The binder covers a mostly helical surface of integration host factor subunit alpha from Undibacterium, where hydrophobic side chains lie among charged ones, bordered by short strands and loops.

Target sequence: MTKHDIVERIYSKYQGDLTRNVVKDIVSFVFDEIVREMVEDGEAKISRFGTFKLAERNAKQARNPRTGEPVMIEDRRVPKFKPSRYLQNKVNNLPVDDIKEEDD

The starting design, an 85-residue helical minibinder: MTEEEKEERRRRFRRVFKFSKKIAKSILKDYEKSEEDSEEAKEIKRELRAYIKKADEALRSGNFENLSEYLKGFFSFLIRVVFLQ

Predicted structure:
């Protein structure tokens, strides 16, 4: 499922008099804000969905999978996602009634 | 962030709240017309009314500081009602 698929589903169901491009701008802005918060704050939390975090990876030596030759992987930050308890229960058809928005 | 970047982000917020409010109102109208009285429907209507109120306040004041949480919350709401039903 892509960002385009999310836009199409929202547009087809709840568009009103809006265009696809407007729906795309809304969805894109949300993801841009998630990225900004990860970069600026180290994490972006979305209640009843999950938390995007930046984790650090140290430089290391790895292998080119095609040739087997050593390569260096530079230090970088790696985005990671931890689903909320609400989301985990919802996708498994488990109860969510006792999961308060403020706790998740 | 430069002053130009801050102003561009503010303009984007205004536009996004303006149009996401329209989506929220459309969904709310559908739920009100359906006459569904389940606890899930009541919670959905409550969430939509709260978002619309916050969006109206932000648009009226022109102040969008610290409102990323509300926008992300509305997006999470859309995912729930569009994909997880």
């Amino acid at each position: 499922m892509t960002k385009h698929d999310i836009v199409e589903r929202i547009y087809s169901k709840y568009q009103g008099d809006l265009t696809r491009n407007v729906v795309k701008d809304i969805v894109s802005f949300v993801f841009d804000e998630i990225v900004r918060e990860m970069v600026e704050d180290g994490e972006a939390k979305i209640s009843r969905f999950g938390t995007f975090k930046l984790a650090e990876r140290n430089a290391k030596q790895a292998r080119n999978p095609r040739t087997g030759e050593p390569v260096m992987i530079e230090d970088r930050r790696v985005p990671k996602f931890k689903p909320s308890r609400y989301l985990q229960n919802k996708v498994n058809n488990l109860p969510v009634d006792d999961i308060k928005e403020e706790d998740d | 962030m430069t002053e130009e970047e801050k102003e561009e982000r503010r303009r984007r917020f205004r536009r996004v709240f303006k149009f996401s409010k329209k989506i929220a109102k459309s969904i709310l109208k559908d739920y009100e017309k359906s006459e569904e009285d389940s606890e899930e429907a009541k919670e959905i209507k409550r969430e939509l009314r709260a978002y619309i109120k916050k969006a109206d306040e932000a648009l009226r004041s022109g102040n969008f500081e610290n409102l990323s949480e509300y926008l992300k919350g509305f997006f999470s709401f859309l995912i729930r009602v569009v994909f997880l039903q």

All structures and outcomes here are model predictions, untested by experiment. Each step makes substitutions in the incumbent, the best binder so far, and is compared with it.

Q: Take S to V at position 68 and I to T at position 79. True or false: variant and incumbent are predicted to bind about equally?

A: False; the variant is predicted to bind worse and is dropped. In the binder's third helix, S68 hydrogen-bonds to target E37, whereas valine has no hydroxyl and simply rests against target E33. Binder T79 loses isoleucine's faint contact with target I6. Either change could be responsible.

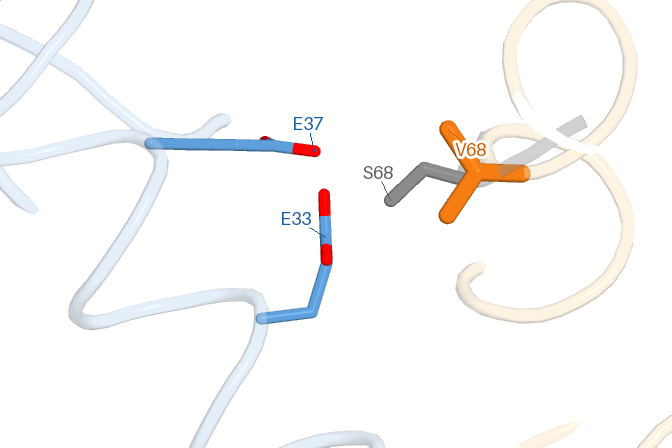
S to V at position 68 beside target E33 and E37, with the old side chain gray, the new one orange and target residues blue. The close-ups each come from a single predicted structure, whose polar contacts are dashed; some don't hold up in repeat predictions, and the text doesn't count them.

Q: How does a variant with R to E at position 10, F to L at 13, K to L at 72 and I to L at 79 stack up on predicted binding?

A: Behind the incumbent. Binder K72 forms a salt bridge with target E37 and a hydrogen bond to the backbone of target K45. Leucine lies against target I34 and I46 but can make neither polar link, a plausible cost. Binder L13 loses target E33, L79 settles against target I6, and position 10 stays off the interface.

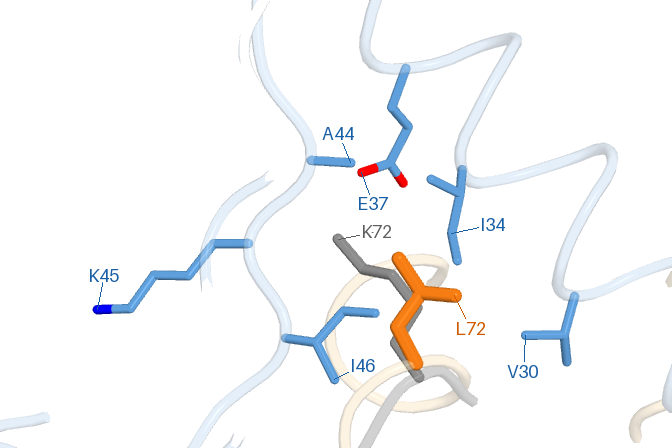
K to L at position 72, with target E37, K45 and I46.

Q: Can I to L at position 23 with V to L at 81 be regarded as beneficial in the model?

A: Yes, predicted binding improves, and this becomes the incumbent. Binder L23, in the first helix, keeps isoleucine's contacts with target Y14 and L18. Where binder V81 only grazes target K13 and Y14, the longer leucine sits against Y14 and its backbone hydrogen-bonds to K13. That closer fit may explain the gain, though neither substitution is tried alone.

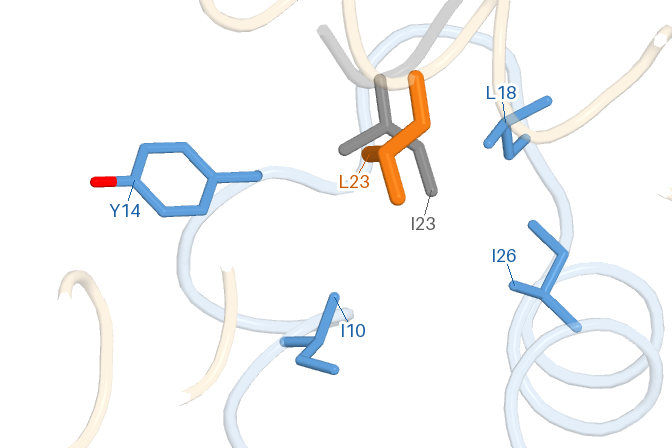
I to L at position 23, with target I10, Y14, L18 and I26.

Q: Would you expect I to K at position 27 with R to W at 80 to destabilise the complex?

A: Yes, severely, by prediction. Binder I27 lies against target Y14, and lysine gives up that hydrophobic contact. Tryptophan removes binder R80's positive charge from beside target R48, but also loses target Y86 and only brushes K90. The binder shifts, and its hold on target L18 slips.

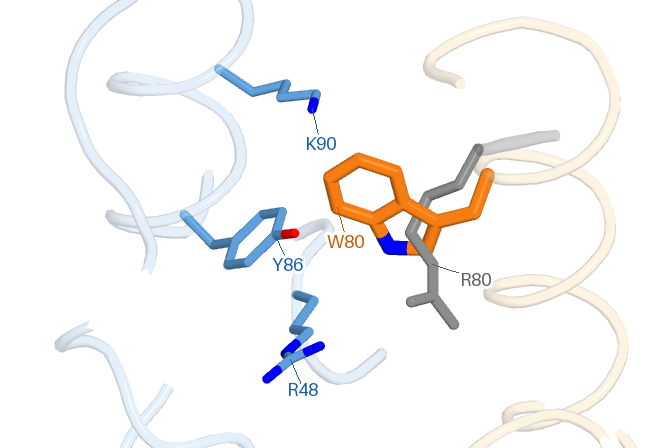
R to W at position 80, with target R48, Y86 and K90.

Q: Take R to Q at position 15, S to T at 68, L to E at 81 and F to Q at 83. True or false: predicted binding stays about equal?

A: False; the variant is predicted to bind worse. Binder E81 gains a salt bridge to target K13 and a hydrogen bond to Y14, while binder Q83 hydrogen-bonds to target R9 but leaves I6. Binder Q15 loses the salt bridge to target D25, and T68 the hydrogen bond to target E37. New polar bonds carry a desolvation cost and may not repay such losses.

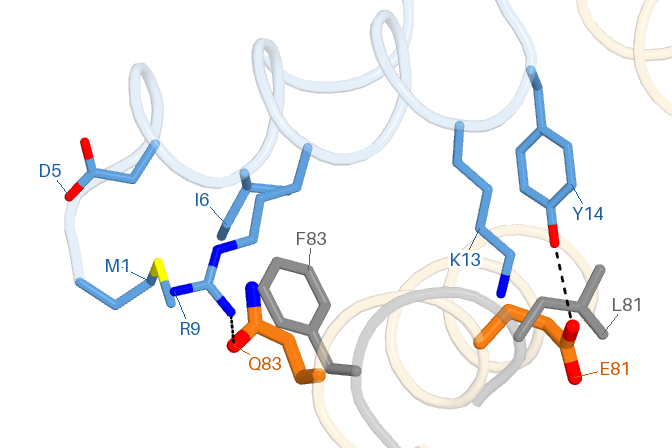
F to Q at position 83 and L to E at 81, with target I6, R9, K13 and Y14.

Q: How does F to L at position 13 with F to E at 19 compare on predicted binding?

A: Roughly level, so the incumbent stays. Binder L13 keeps target F29 while losing E33. Binder E19 still touches target V22, though it brings a negative charge near target D25. Both first-helix rings seem dispensable here, perhaps helped by a new contact between binder M1 and target R36.

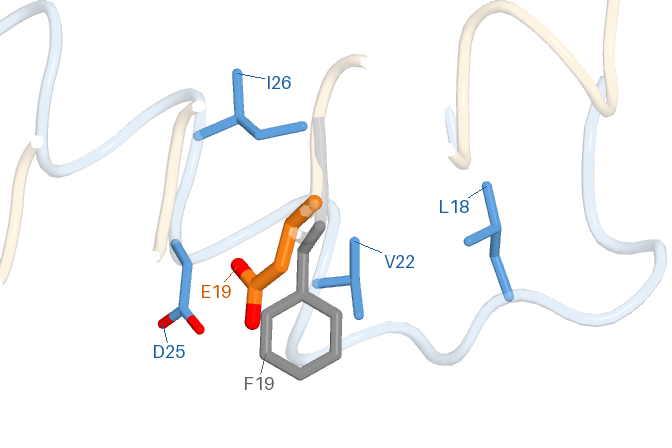
F to E at position 19, with target V22 and D25.

Q: Does the model find a benefit in F to L at position 19, K to F at 22, L to F at 23 and F to K at 75?

A: No, together they are inconsequential for predicted binding and are not kept. The binder moves, and its L19, F22 and F23 spread over a hydrophobic patch including target L18, V22 and I26. Binder K75 gives up the ring's contacts with target V27 and F31 but pairs with E37. Binder R9 loses its salt bridge to target E33. Gains and losses may cancel.

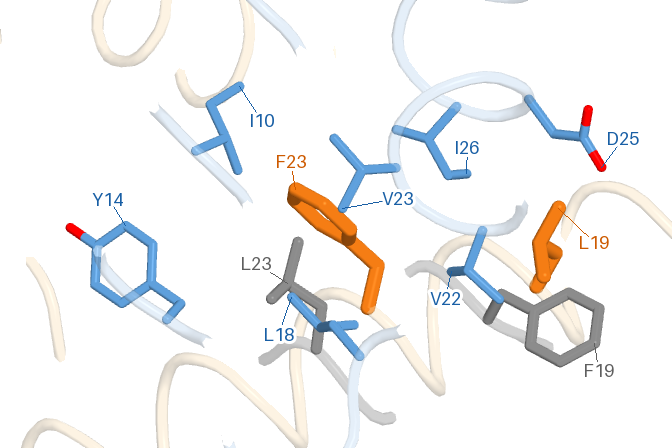
L to F at position 23 and F to L at 19, with target I10, L18, V22 and I26.

Q: Would you expect F to Y at position 19, K to S at 22, L to A at 81 and L to E at 84 to destabilise the complex?

A: Yes, it is likely destabilised. Binder Y19 reaches target L18, but the short S22 lets go of it. Binder A81 no longer covers target Y14, and binder V82 loses that ring too. Binder E84 exchanges a backbone hydrogen bond to target K90 for a salt bridge. Reduced cover of Y14 is one possible cause.

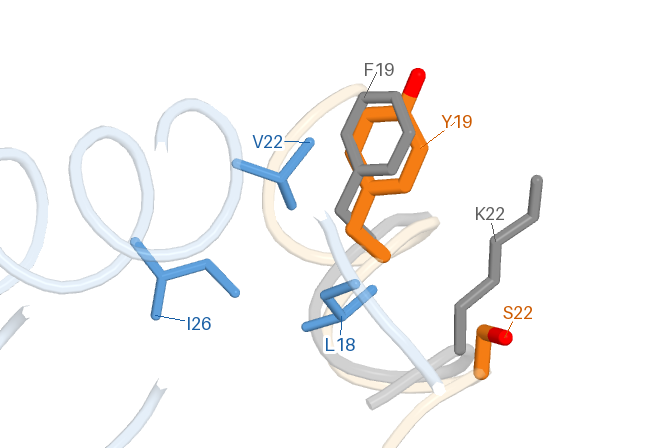
F to Y at position 19 and K to S at 22, with target L18, V22 and I26.

Q: Take R to H at position 12 and L to E at 84. True or false: the modelled binding is about equal to the incumbent's?

A: False; it is worse. Binder R12 lies along target F29 and forms a salt bridge with D32. The shorter, largely neutral histidine keeps F29 and hydrogen-bonds to target D25, but loses the bridge. Binder E84, in the terminal loop, this time makes no lasting contact, so its pairing with target K90 looks unreliable.

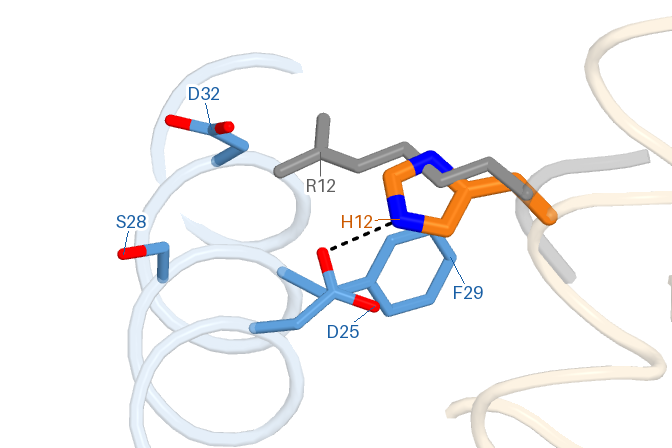
R to H at position 12, with target D25, F29 and D32.

Q: Where does a variant with R to E at position 12, S to M at 68, L to V at 71 and I to L at 79 stand on predicted binding?

A: Far behind the incumbent. Binder E12 cannot pair with the acidic target D32, and the shorter V71 loses target F29. Binder M68 spreads over target F29, V30 and E33 but forfeits the hydrogen bond to E37, while binder L79 adds target I6. The extra hydrophobic contact apparently cannot offset the losses.

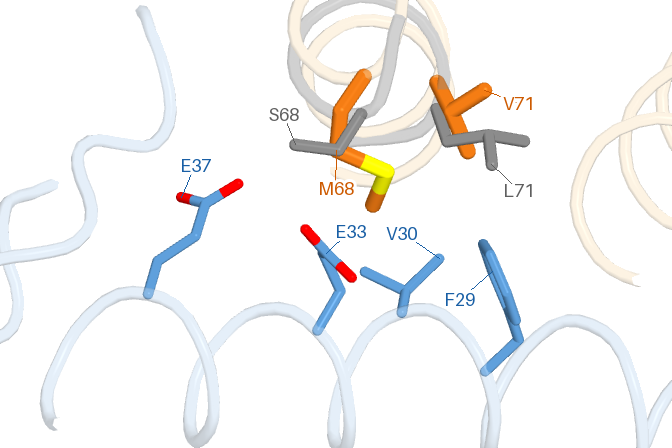
S to M at position 68 and L to V at 71, with target F29, V30, E33 and E37.

Q: Are R to I at position 9, R to S at 12, F to L at 13 and F to K at 19 predicted to help engagement?

A: No, they are predicted to be strongly detrimental. Binder I9 and S12 lose the arginines' salt bridges to target E33 and D32, and L13 again keeps only target F29. Binder K19 pairs with target D25, but binder R15 loses that same partner. Stripping positive charge from this acidic stretch is the likeliest cause.

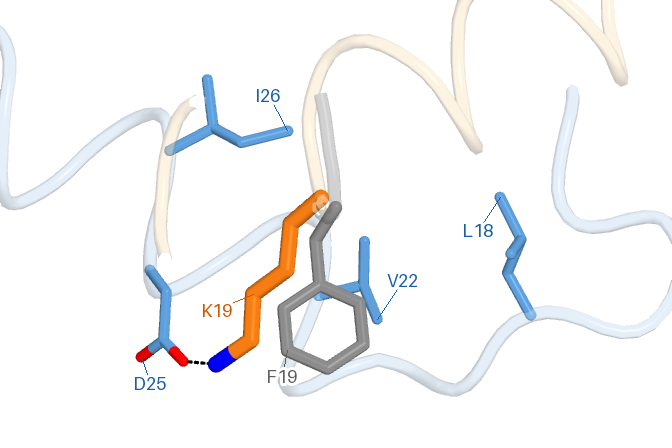
F to K at position 19, with target V22, D25 and I26.

Q: Would you expect R to H at position 9 with F to T at 75 to destabilise the complex?

A: Yes, the prediction is a less stable complex. Binder H9 hydrogen-bonds to target E33 and R36, but the salt bridge is gone. Binder F75 spans target V27, V30 and F31, whereas the small threonine reaches only V30. Both losses may matter, although an earlier variant, in a shifted position, stays level despite similar ones.

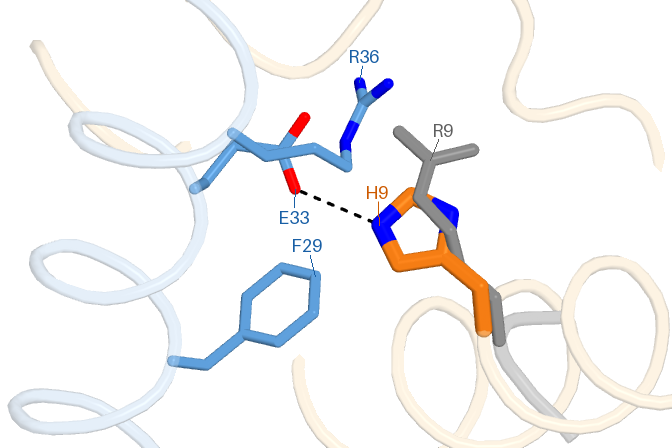
R to H at position 9, with target F29, E33 and R36.

Q: Take F to I at position 13 and F to Y at 75. True or false: predicted binding is about equal to the incumbent's?

A: False; it is far worse. Binder I13 keeps target F29 and loses E33, just as leucine does. Binder Y75 retains phenylalanine's partners and adds target I6. The contacts do not explain the drop. A hydroxyl buried among hydrophobic residues, or a β-branched side chain in the helix, could be costly.

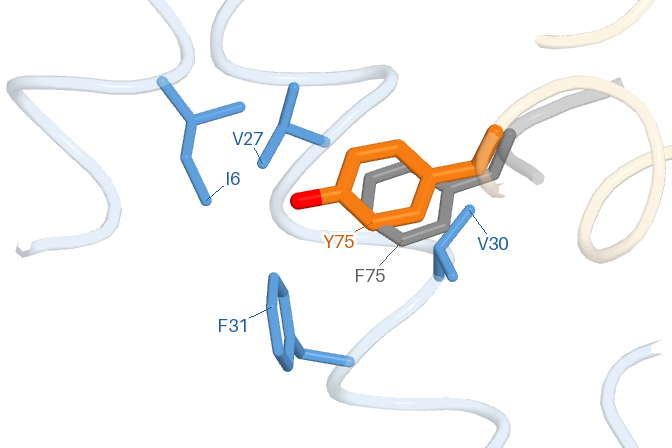
F to Y at position 75, with target I6, V27, V30 and F31.

Q: How does R to E at position 9 with K to E at 72 stack up on predicted binding?

A: Far behind, and the model cannot place this variant reliably, so its contacts are unknown. In the incumbent, binder R9 and K72 pair with target E33 and E37. Reversing both charges would presumably turn attraction into repulsion.

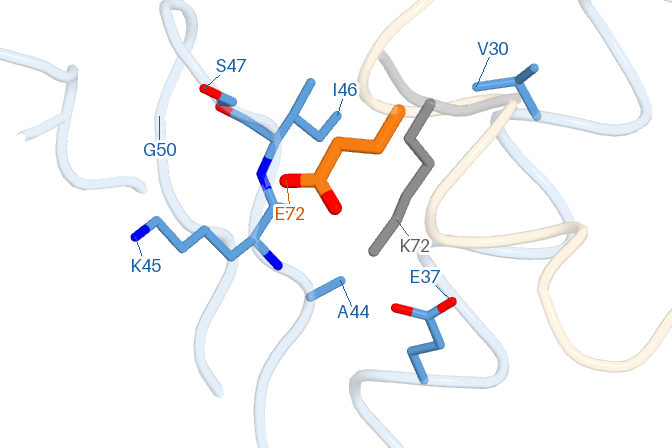
K to E at position 72, laid onto the earlier design's pose, with target E37, K45 and I46.

Q: Can R to Y at position 9 with L to Y at 78 be regarded as beneficial in the model?

A: No, predicted binding suffers greatly. Binder Y9 touches target F29 and hydrogen-bonds to E33, but lacks arginine's charge. Binder Y78 keeps target I10 and extends to Y14, while binder L81 loses both Y14 and its hydrogen bond to target K13. The larger ring may crowd out its neighbour.

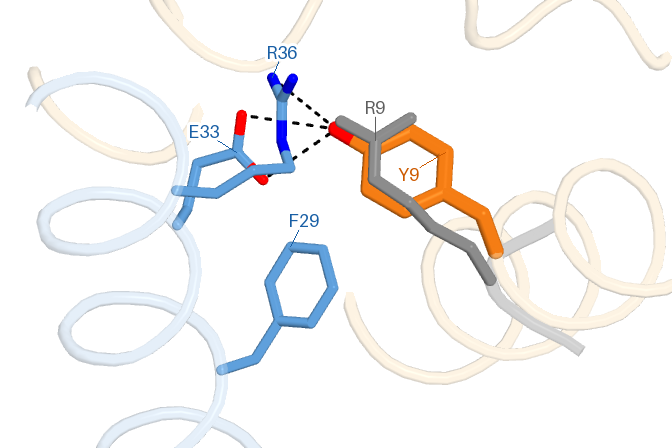
R to Y at position 9, with target F29, E33 and R36.

Q: Would you expect F to L at position 13, D to Q at 30, S to Q at 61 and F to Y at 83 to destabilise the complex?

A: No, it is likely stabilised, and this becomes the incumbent. Binder Q30, longer than aspartate and uncharged, rests against target Y14, which D30 only skims. Binder Y83 keeps target M1 and R9 but leaves I6, L13 keeps target F29, and position 61 stays off the interface. Better cover of Y14 may help, but no substitution can be credited alone.

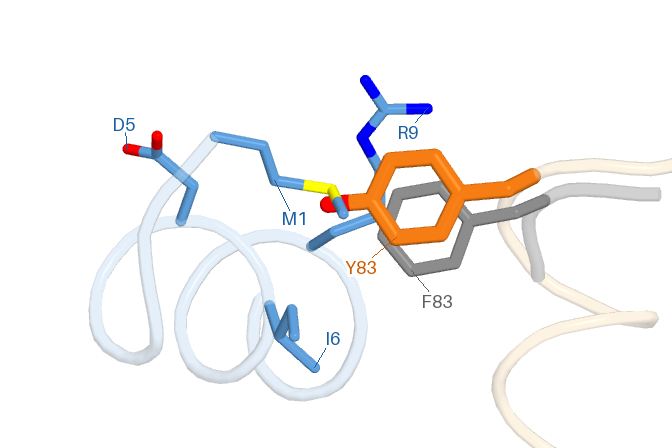
F to Y at position 83, with target M1, D5, I6 and R9.

The best design overall carries L13, L23, Q30, Q61, L81 and Y83. It is predicted to bind far better than the start, with a confidently modelled interface.

Its sequence: MTEEEKEERRRRLRRVFKFSKKLAKSILKQYEKSEEDSEEAKEIKRELRAYIKKADEALRQGNFENLSEYLKGFFSFLIRLVYLQ

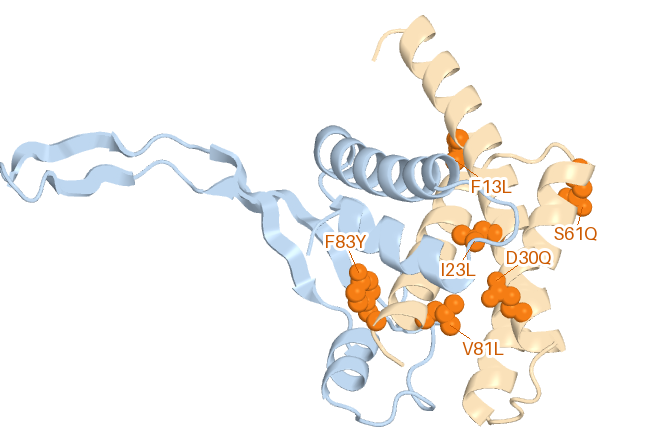
The whole final complex, with the target pale blue, the binder pale orange and side chains that differ from the start as orange spheres.

The predictions favor a hydrophobic centre flanked by matched charges. Target F29, V30 and their neighbours are covered by binder V16, L71 and F75, with leucine sufficient at 13. Target Y14 is surrounded by binder L23, I27, Q30, Y31, L81 and V82, and both improving steps add contact there. At the edge, the model favors long, positive side chains at binder positions 9, 12 and 72, facing target E33, D32 and E37, and a small hydrogen-bonding serine at 68. Binder position 19 appears more tolerant.

The predictions argue against removing or reversing those positive charges, uncovering target Y14, putting tyrosine or threonine at binder position 75, or replacing the leucines at 81 and 84 with glutamate for the sake of a salt bridge. Because every step combines substitutions, these preferences for single positions remain inferences.